Student: A phenylalanine stands among the leucines of a target helix, facing the nanobody. The target is large ribosomal subunit protein eL20 from Nanoarchaeota, possibly just one domain of it.

Target sequence: MEVKIYRVTGRINKVKIVHASKRKEGVITKRKIIYNFSKEVLGLNEKEVKERILSLFGSVYKVKRNNISIQEIKEIKNEDVTDQKLRKFLEMLKNGQL

Starting nanobody: QVQLQESGGGSVQAGGSLTLSCAASGYGYIILAMGWFRQAPGKENEGVAAIISSSGRTTYADSVKGRFTISRDNAKDTVYLRMNSLKPEDTAIYYCASLAVNRPSGELSAYWGQGTQVTVSS

Predicted starting complex, target first:
């Protein structure tokens, strides 16, 4: 099986506990903070990539899967990689022969 | 983040040899490949050689094939570039680079060192 580069875009809804003002002791207020993400990741296929991203964000950002919204998973070519340093390295390896 | 430290650069006469080394350090990453790039005055940065950590497969720029050899220390995240039959056109700043996966995020990234000068005089 050949490993491929995928661009994964989406959003993370993170609930942040915001303490009440000092005038109201003990009141807990929750806020949703939305983080947009775009990651270039290695994977075998879209299904494998999706599961890995969901698992990883759960463990790293401590976000339940229903708060992670995947907008797009797209296989991309080396020239589509936006980071110049990463693109140059991938081109030296001749298109992801990892 | 992955930090890369190059060593072994210097000045040699044409026809001579040098060996560069690069040690990778950092937490939370899996190193997939390591390699070397070079930047000569007035020229674009170019890839020189790379080695894939899992397979040991190597790749080389056409300009260095047969003269340069990349190798890896299996016990460490350290790579070497053995440069033989050096020519004045090999004069450049040589940068170690790594291709790594950030374990917390799954993101694929490339990291580069600060560079080491290689000067080949005629």

What surrounds that ring?

Tutor: That is target F89, numbering each chain sequentially rather than by an antibody scheme. The binder's A33, F37, A97 and L99 lie against it, while CDR3 also reaches the target strand from K39 to L42. All structures here are predicted, and the binding outcomes are computed from them, not measured.

Student: Binder L108, in CDR3, contacts target L42 and L86 and makes a backbone hydrogen bond with E40. What does L108→G do?

Tutor: It is predicted to weaken binding. The variant has no reliable placement on the target. Glycine probably leaves a hydrophobic gap and loosens the backbone that pairs with the strand.

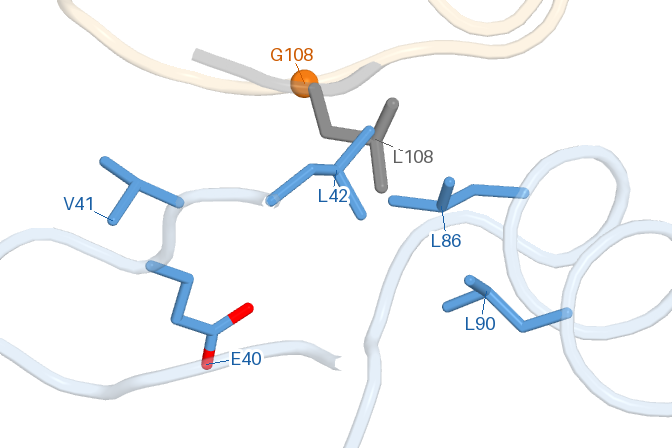
L108→G near target E40, L42 and L86, with the old side chain gray, the new residue orange and the target's residues blue. Dashes in these pictures mark polar contacts in a single prediction; the text goes by what most predictions agree on, which may be fewer bonds.

Student: Next, L99→F with E107→R, both in CDR3? L99 rests on target F89, L90 and L98, and E107 forms a salt bridge with target K39.

Tutor: Predicted binding is reduced, and the docking is uncertain. Arginine could repel K39 and the ring could crowd the helix, but the pair doesn't separate these effects.

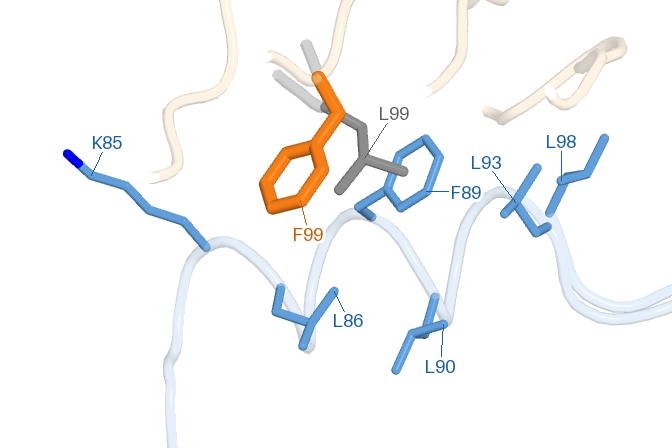
L99→F among target L86, F89, L90 and L98.

Student: Binder G35, in CDR1, just grazes target F89. How does G35→V fare?

Tutor: It comes out far behind in the prediction, without a dependable pose. The absence of a side chain may be what gives F89 room.

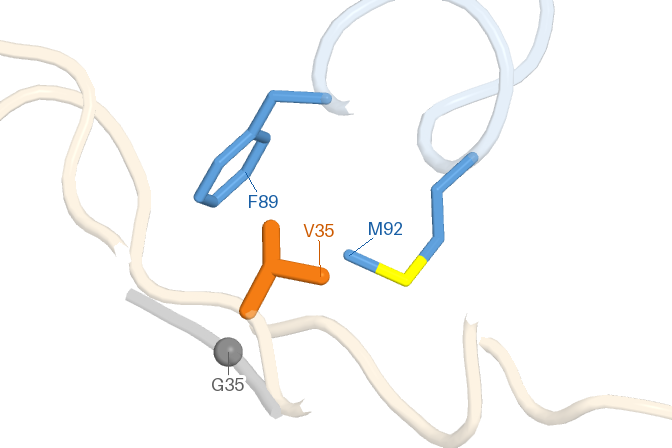
G35→V, overlaid on the earlier pose, beside target F89 and M92.

Student: What about R103→Y with A110→Y in CDR3? R103 brushes target L56, and A110 sits against target K85 and L86.

Tutor: This is a poorer predicted binder. Its position on the target is unresolved. Tyrosine may be too large for alanine's place against the helix, though either mutation could be responsible.

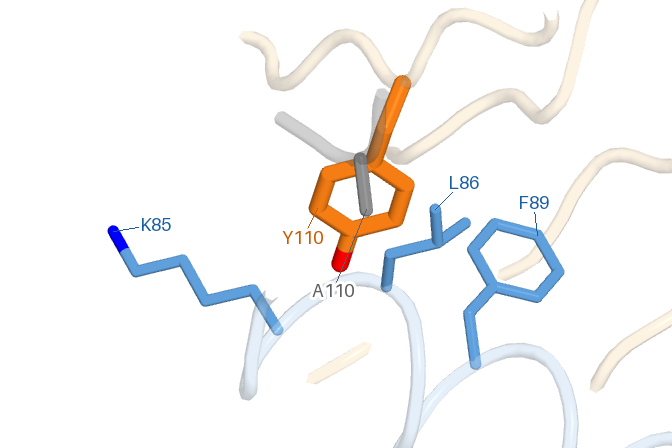
A110→Y next to target K85, L86 and F89.

Student: Binder L32, in CDR1, only skims target L42 and L98. And L32→K?

Tutor: It is a far better predicted binder and becomes the best design so far. K32 lies against target L98, plausibly using its hydrocarbon stem while the charged tip stays in water. Binder T59 trades side-chain packing on target M92 for a hydrogen bond to its backbone, and gains contact with L93. Binder K65 also nears target K94, a like charge. The gain may owe more to this resettling than to lysine's own contact.

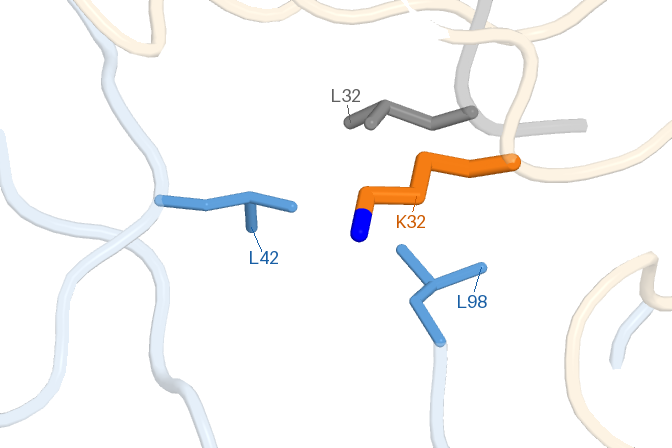
L32→K beside target L42 and L98.

Student: With K32 carried forward, binder L99 touches target L86, F89 and L90. What about L99→F alone?

Tutor: Predicted binding is greatly reduced, and no convincing pose emerges. Phenylalanine keeps the hydrophobic character, so its size and flat shape are the likely trouble.

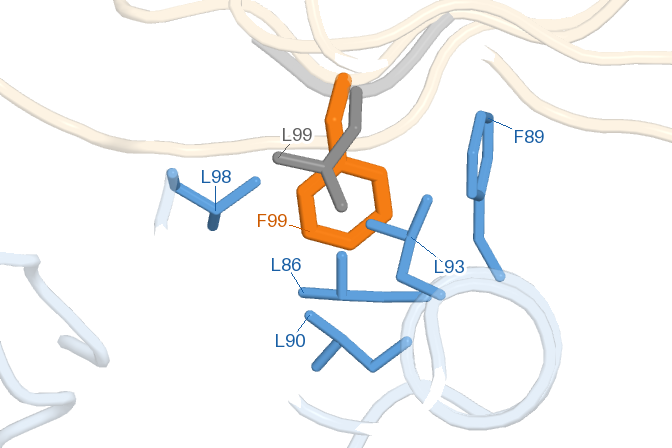
L99→F, overlaid on the earlier pose, among target L86, F89 and L90.

Student: Binder E107 still has its salt bridge to target K39. What happens with E107→Q?

Tutor: The variant is expected to be a much weaker binder. Q107 makes only glancing contact with target K39, E40 and V41, and binder L99 loses target L90. Glutamine is about glutamate's size but neutral, which points to the charge as what matters.

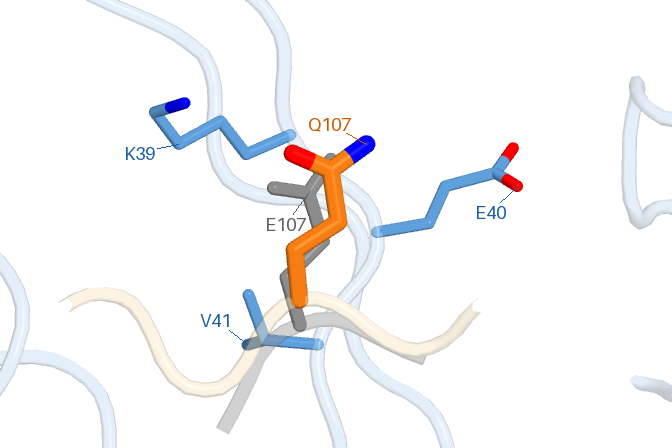
E107→Q alongside target K39, E40 and V41.

Student: Binder R57, in CDR2, lightly touches target L93, K94 and G96. How about R57→W?

Tutor: It falls far behind in the prediction. W57 lies on target G96, but the nanobody docks differently. Perhaps a rigid ring cannot follow the end of the helix as flexible arginine can.

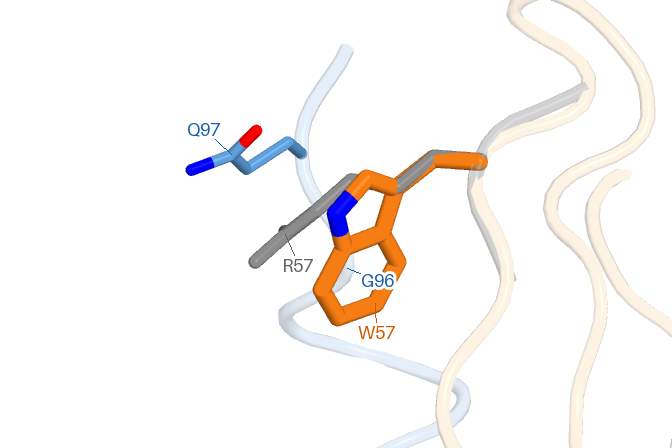
R57→W near target G96 and Q97, with the old binder overlaid on the new pose.

Student: Suppose S54→T comes with E107→W. S54, in CDR2, grazes target Q97 and L98, while E107 pairs with target K39.

Tutor: That is predicted to weaken binding sharply. T54 brushes target L98, and W107 lies against K39, V41 and F57. The salt bridge is gone, as are binder L99's contact with target L86 and the K65 approach to target K94. Given the glutamine result, I suspect the lost charge, although two residues change.

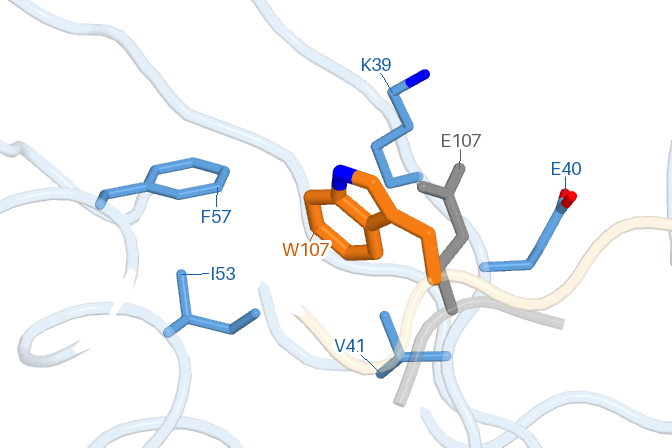
E107→W among target K39, V41 and F57.

Student: Back at binder G35, at the edge of target F89, what does G35→K do?

Tutor: It makes a much poorer predicted binder, with no trustworthy docking. Branched valine and flexible lysine both fare badly, suggesting too little space for either.

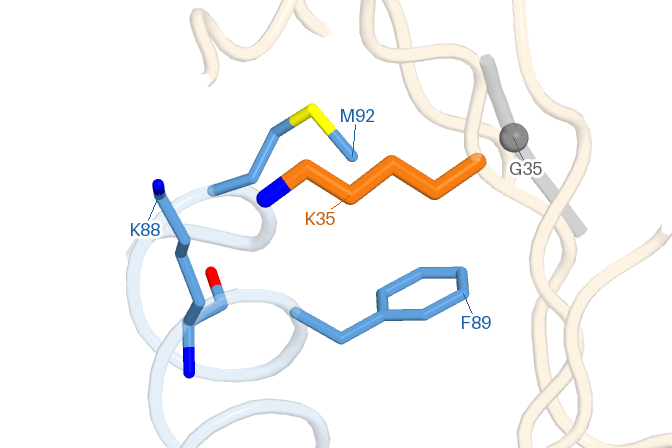
G35→K, overlaid on the earlier pose, near target K88, F89 and M92.

Student: And L99→Y with S105→H? L99 contacts target L86, F89 and L90, and S105, also in CDR3, hydrogen-bonds with target R52 through a backbone atom.

Tutor: Predicted binding is heavily reduced. The pose shifts, Y99 moves to target L93 and K94, and H105 has no lasting contact. Binder K32 loses target L98 and binder V101 loses L42, though T59 regains packing on M92. Another ring at 99 apparently fits badly, but histidine may contribute.

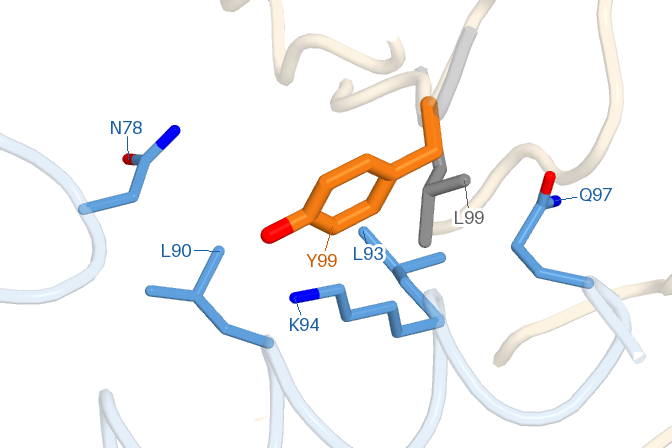
L99→Y near target L90, L93 and K94, with the old binder overlaid on the new pose.

Student: Binder A33, in CDR1, nestles against target F89 and L93. What comes of A33→G?

Tutor: Predicted binding is essentially unchanged, so alanine stays. G33 only skims F89, binder F37 and A50 lose target M92, and binder L99 loses target L90. The contacts don't explain why this costs so little.

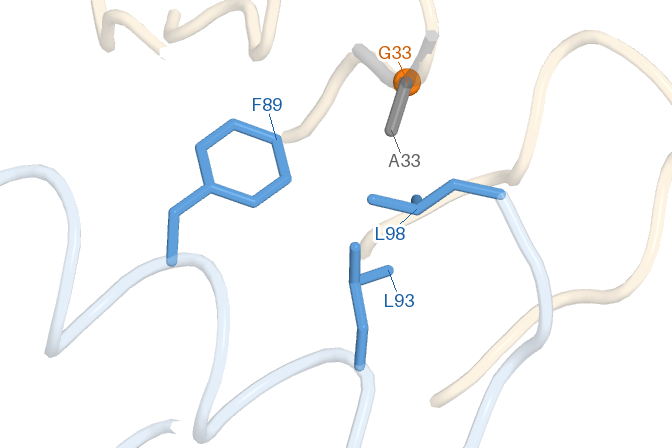
A33→G beside target F89, L93 and L98.

Student: Binder S53, in CDR2, has no consistent target contact. What about S53→I?

Tutor: It comes out about level in the prediction, and serine is kept. Isoleucine makes no lasting contact either, so its extra hydrophobic surface presumably has nothing on the target to cover.

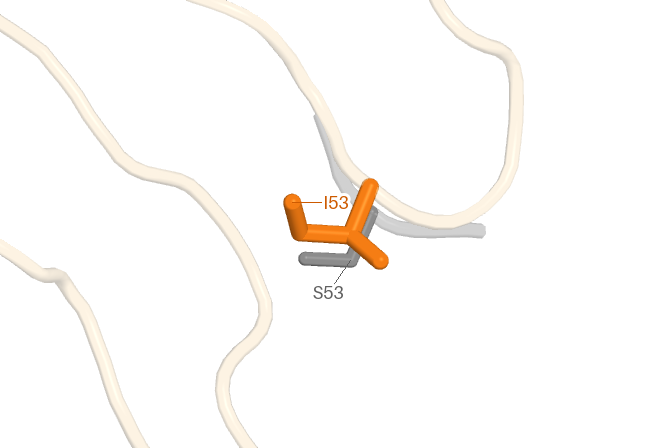
S53→I, with no target residue close enough to draw.

Student: Binder L108 now touches target I5, L42, L86 and L90, and keeps its backbone bond to E40. How does L108→F fare?

Tutor: It is expected to be a far weaker binder. F108 keeps those neighbours and adds V41, but its backbone bond to E40 is gone, as is binder S105's bond to target R52. The ring probably pries the loop off the strand. With glycine also behind, leucine looks well matched in size.

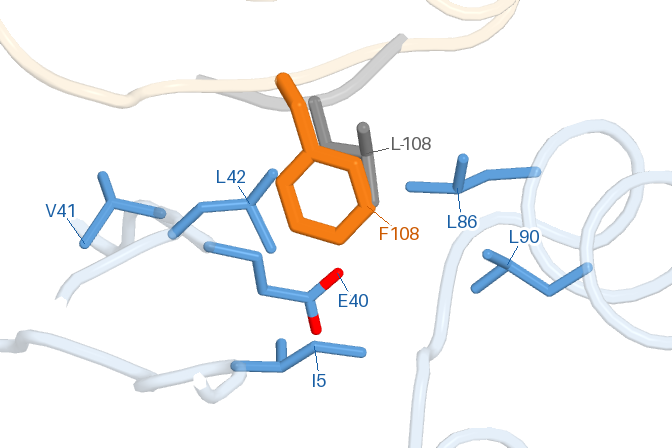
L108→F among target I5, E40, V41, L42, L86 and L90.

Student: What about S54→T with G106→Y? S54 brushes target Q97 and L98, and G106, in CDR3, pairs backbone to backbone with target L42.

Tutor: Predicted binding is improved, making this the best design so far. Y106 keeps the backbone bond and rests on target R52, while binder E107 adds packing against K39. T54 remains peripheral. An aromatic face suits arginine, so tyrosine is the likelier contributor, but neither mutation appears alone.

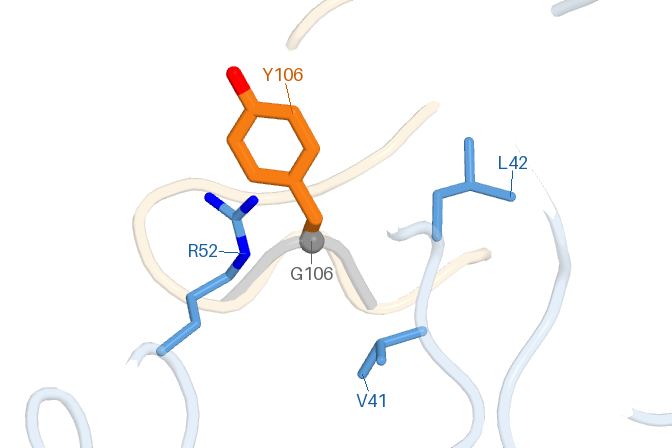
G106→Y beside target V41, L42 and R52.

Student: Keeping both of those, what does N102→Y do? This CDR3 asparagine has no persistent target contact.

Tutor: It comes out ahead in the prediction and is retained. Y102 reaches target L56, probably covering hydrophobic surface that the short, polar asparagine leaves open.

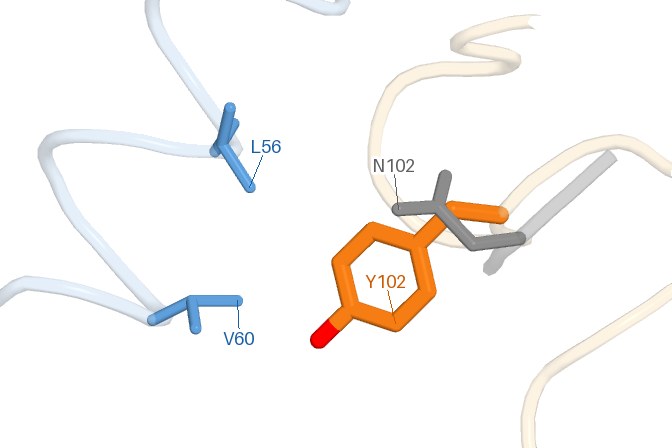
N102→Y near target L56 and V60.

Student: Which design is best overall?

Tutor: The one carrying L32→K, S54→T, N102→Y and G106→Y. It is a far better predicted binder than the start, and its interface is modelled with confidence.

Final nanobody: QVQLQESGGGSVQAGGSLTLSCAASGYGYIIKAMGWFRQAPGKENEGVAAIISTSGRTTYADSVKGRFTISRDNAKDTVYLRMNSLKPEDTAIYYCASLAVYRPSYELSAYWGQGTQVTVSS

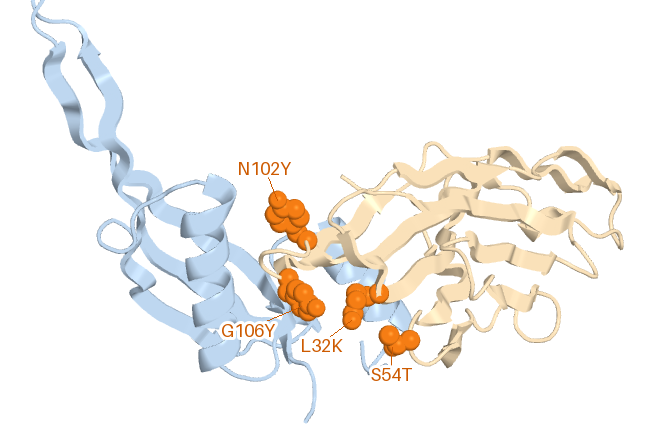
The whole final complex, with the target pale blue, the binder pale orange and side chains that differ from the start as orange spheres.

Student: So what does this target want from a binder?

Tutor: The predictions favor a close hydrophobic fit around target F89 and its neighbouring leucines: leucine at binder 99 and 108, glycine at 35 and a small residue at 33. Binder F37 also lines this helix, though it is never varied. Along the target strand, they favor backbone pairing from 106 and 108, with glutamate at 107 facing K39.

At the rim, they favor lysine at 32 by target L98, arginine over tryptophan at 57, and tyrosine at 102 over L56. Tyrosine at 106 against R52 looks useful too, with its credit shared with T54.

They argue against filling the space at 35, putting rings at 99 or 108, stripping the side chain from 108, or removing the negative charge at 107. Added bulk seems to help where it covers open target surface and leaves the central fit intact.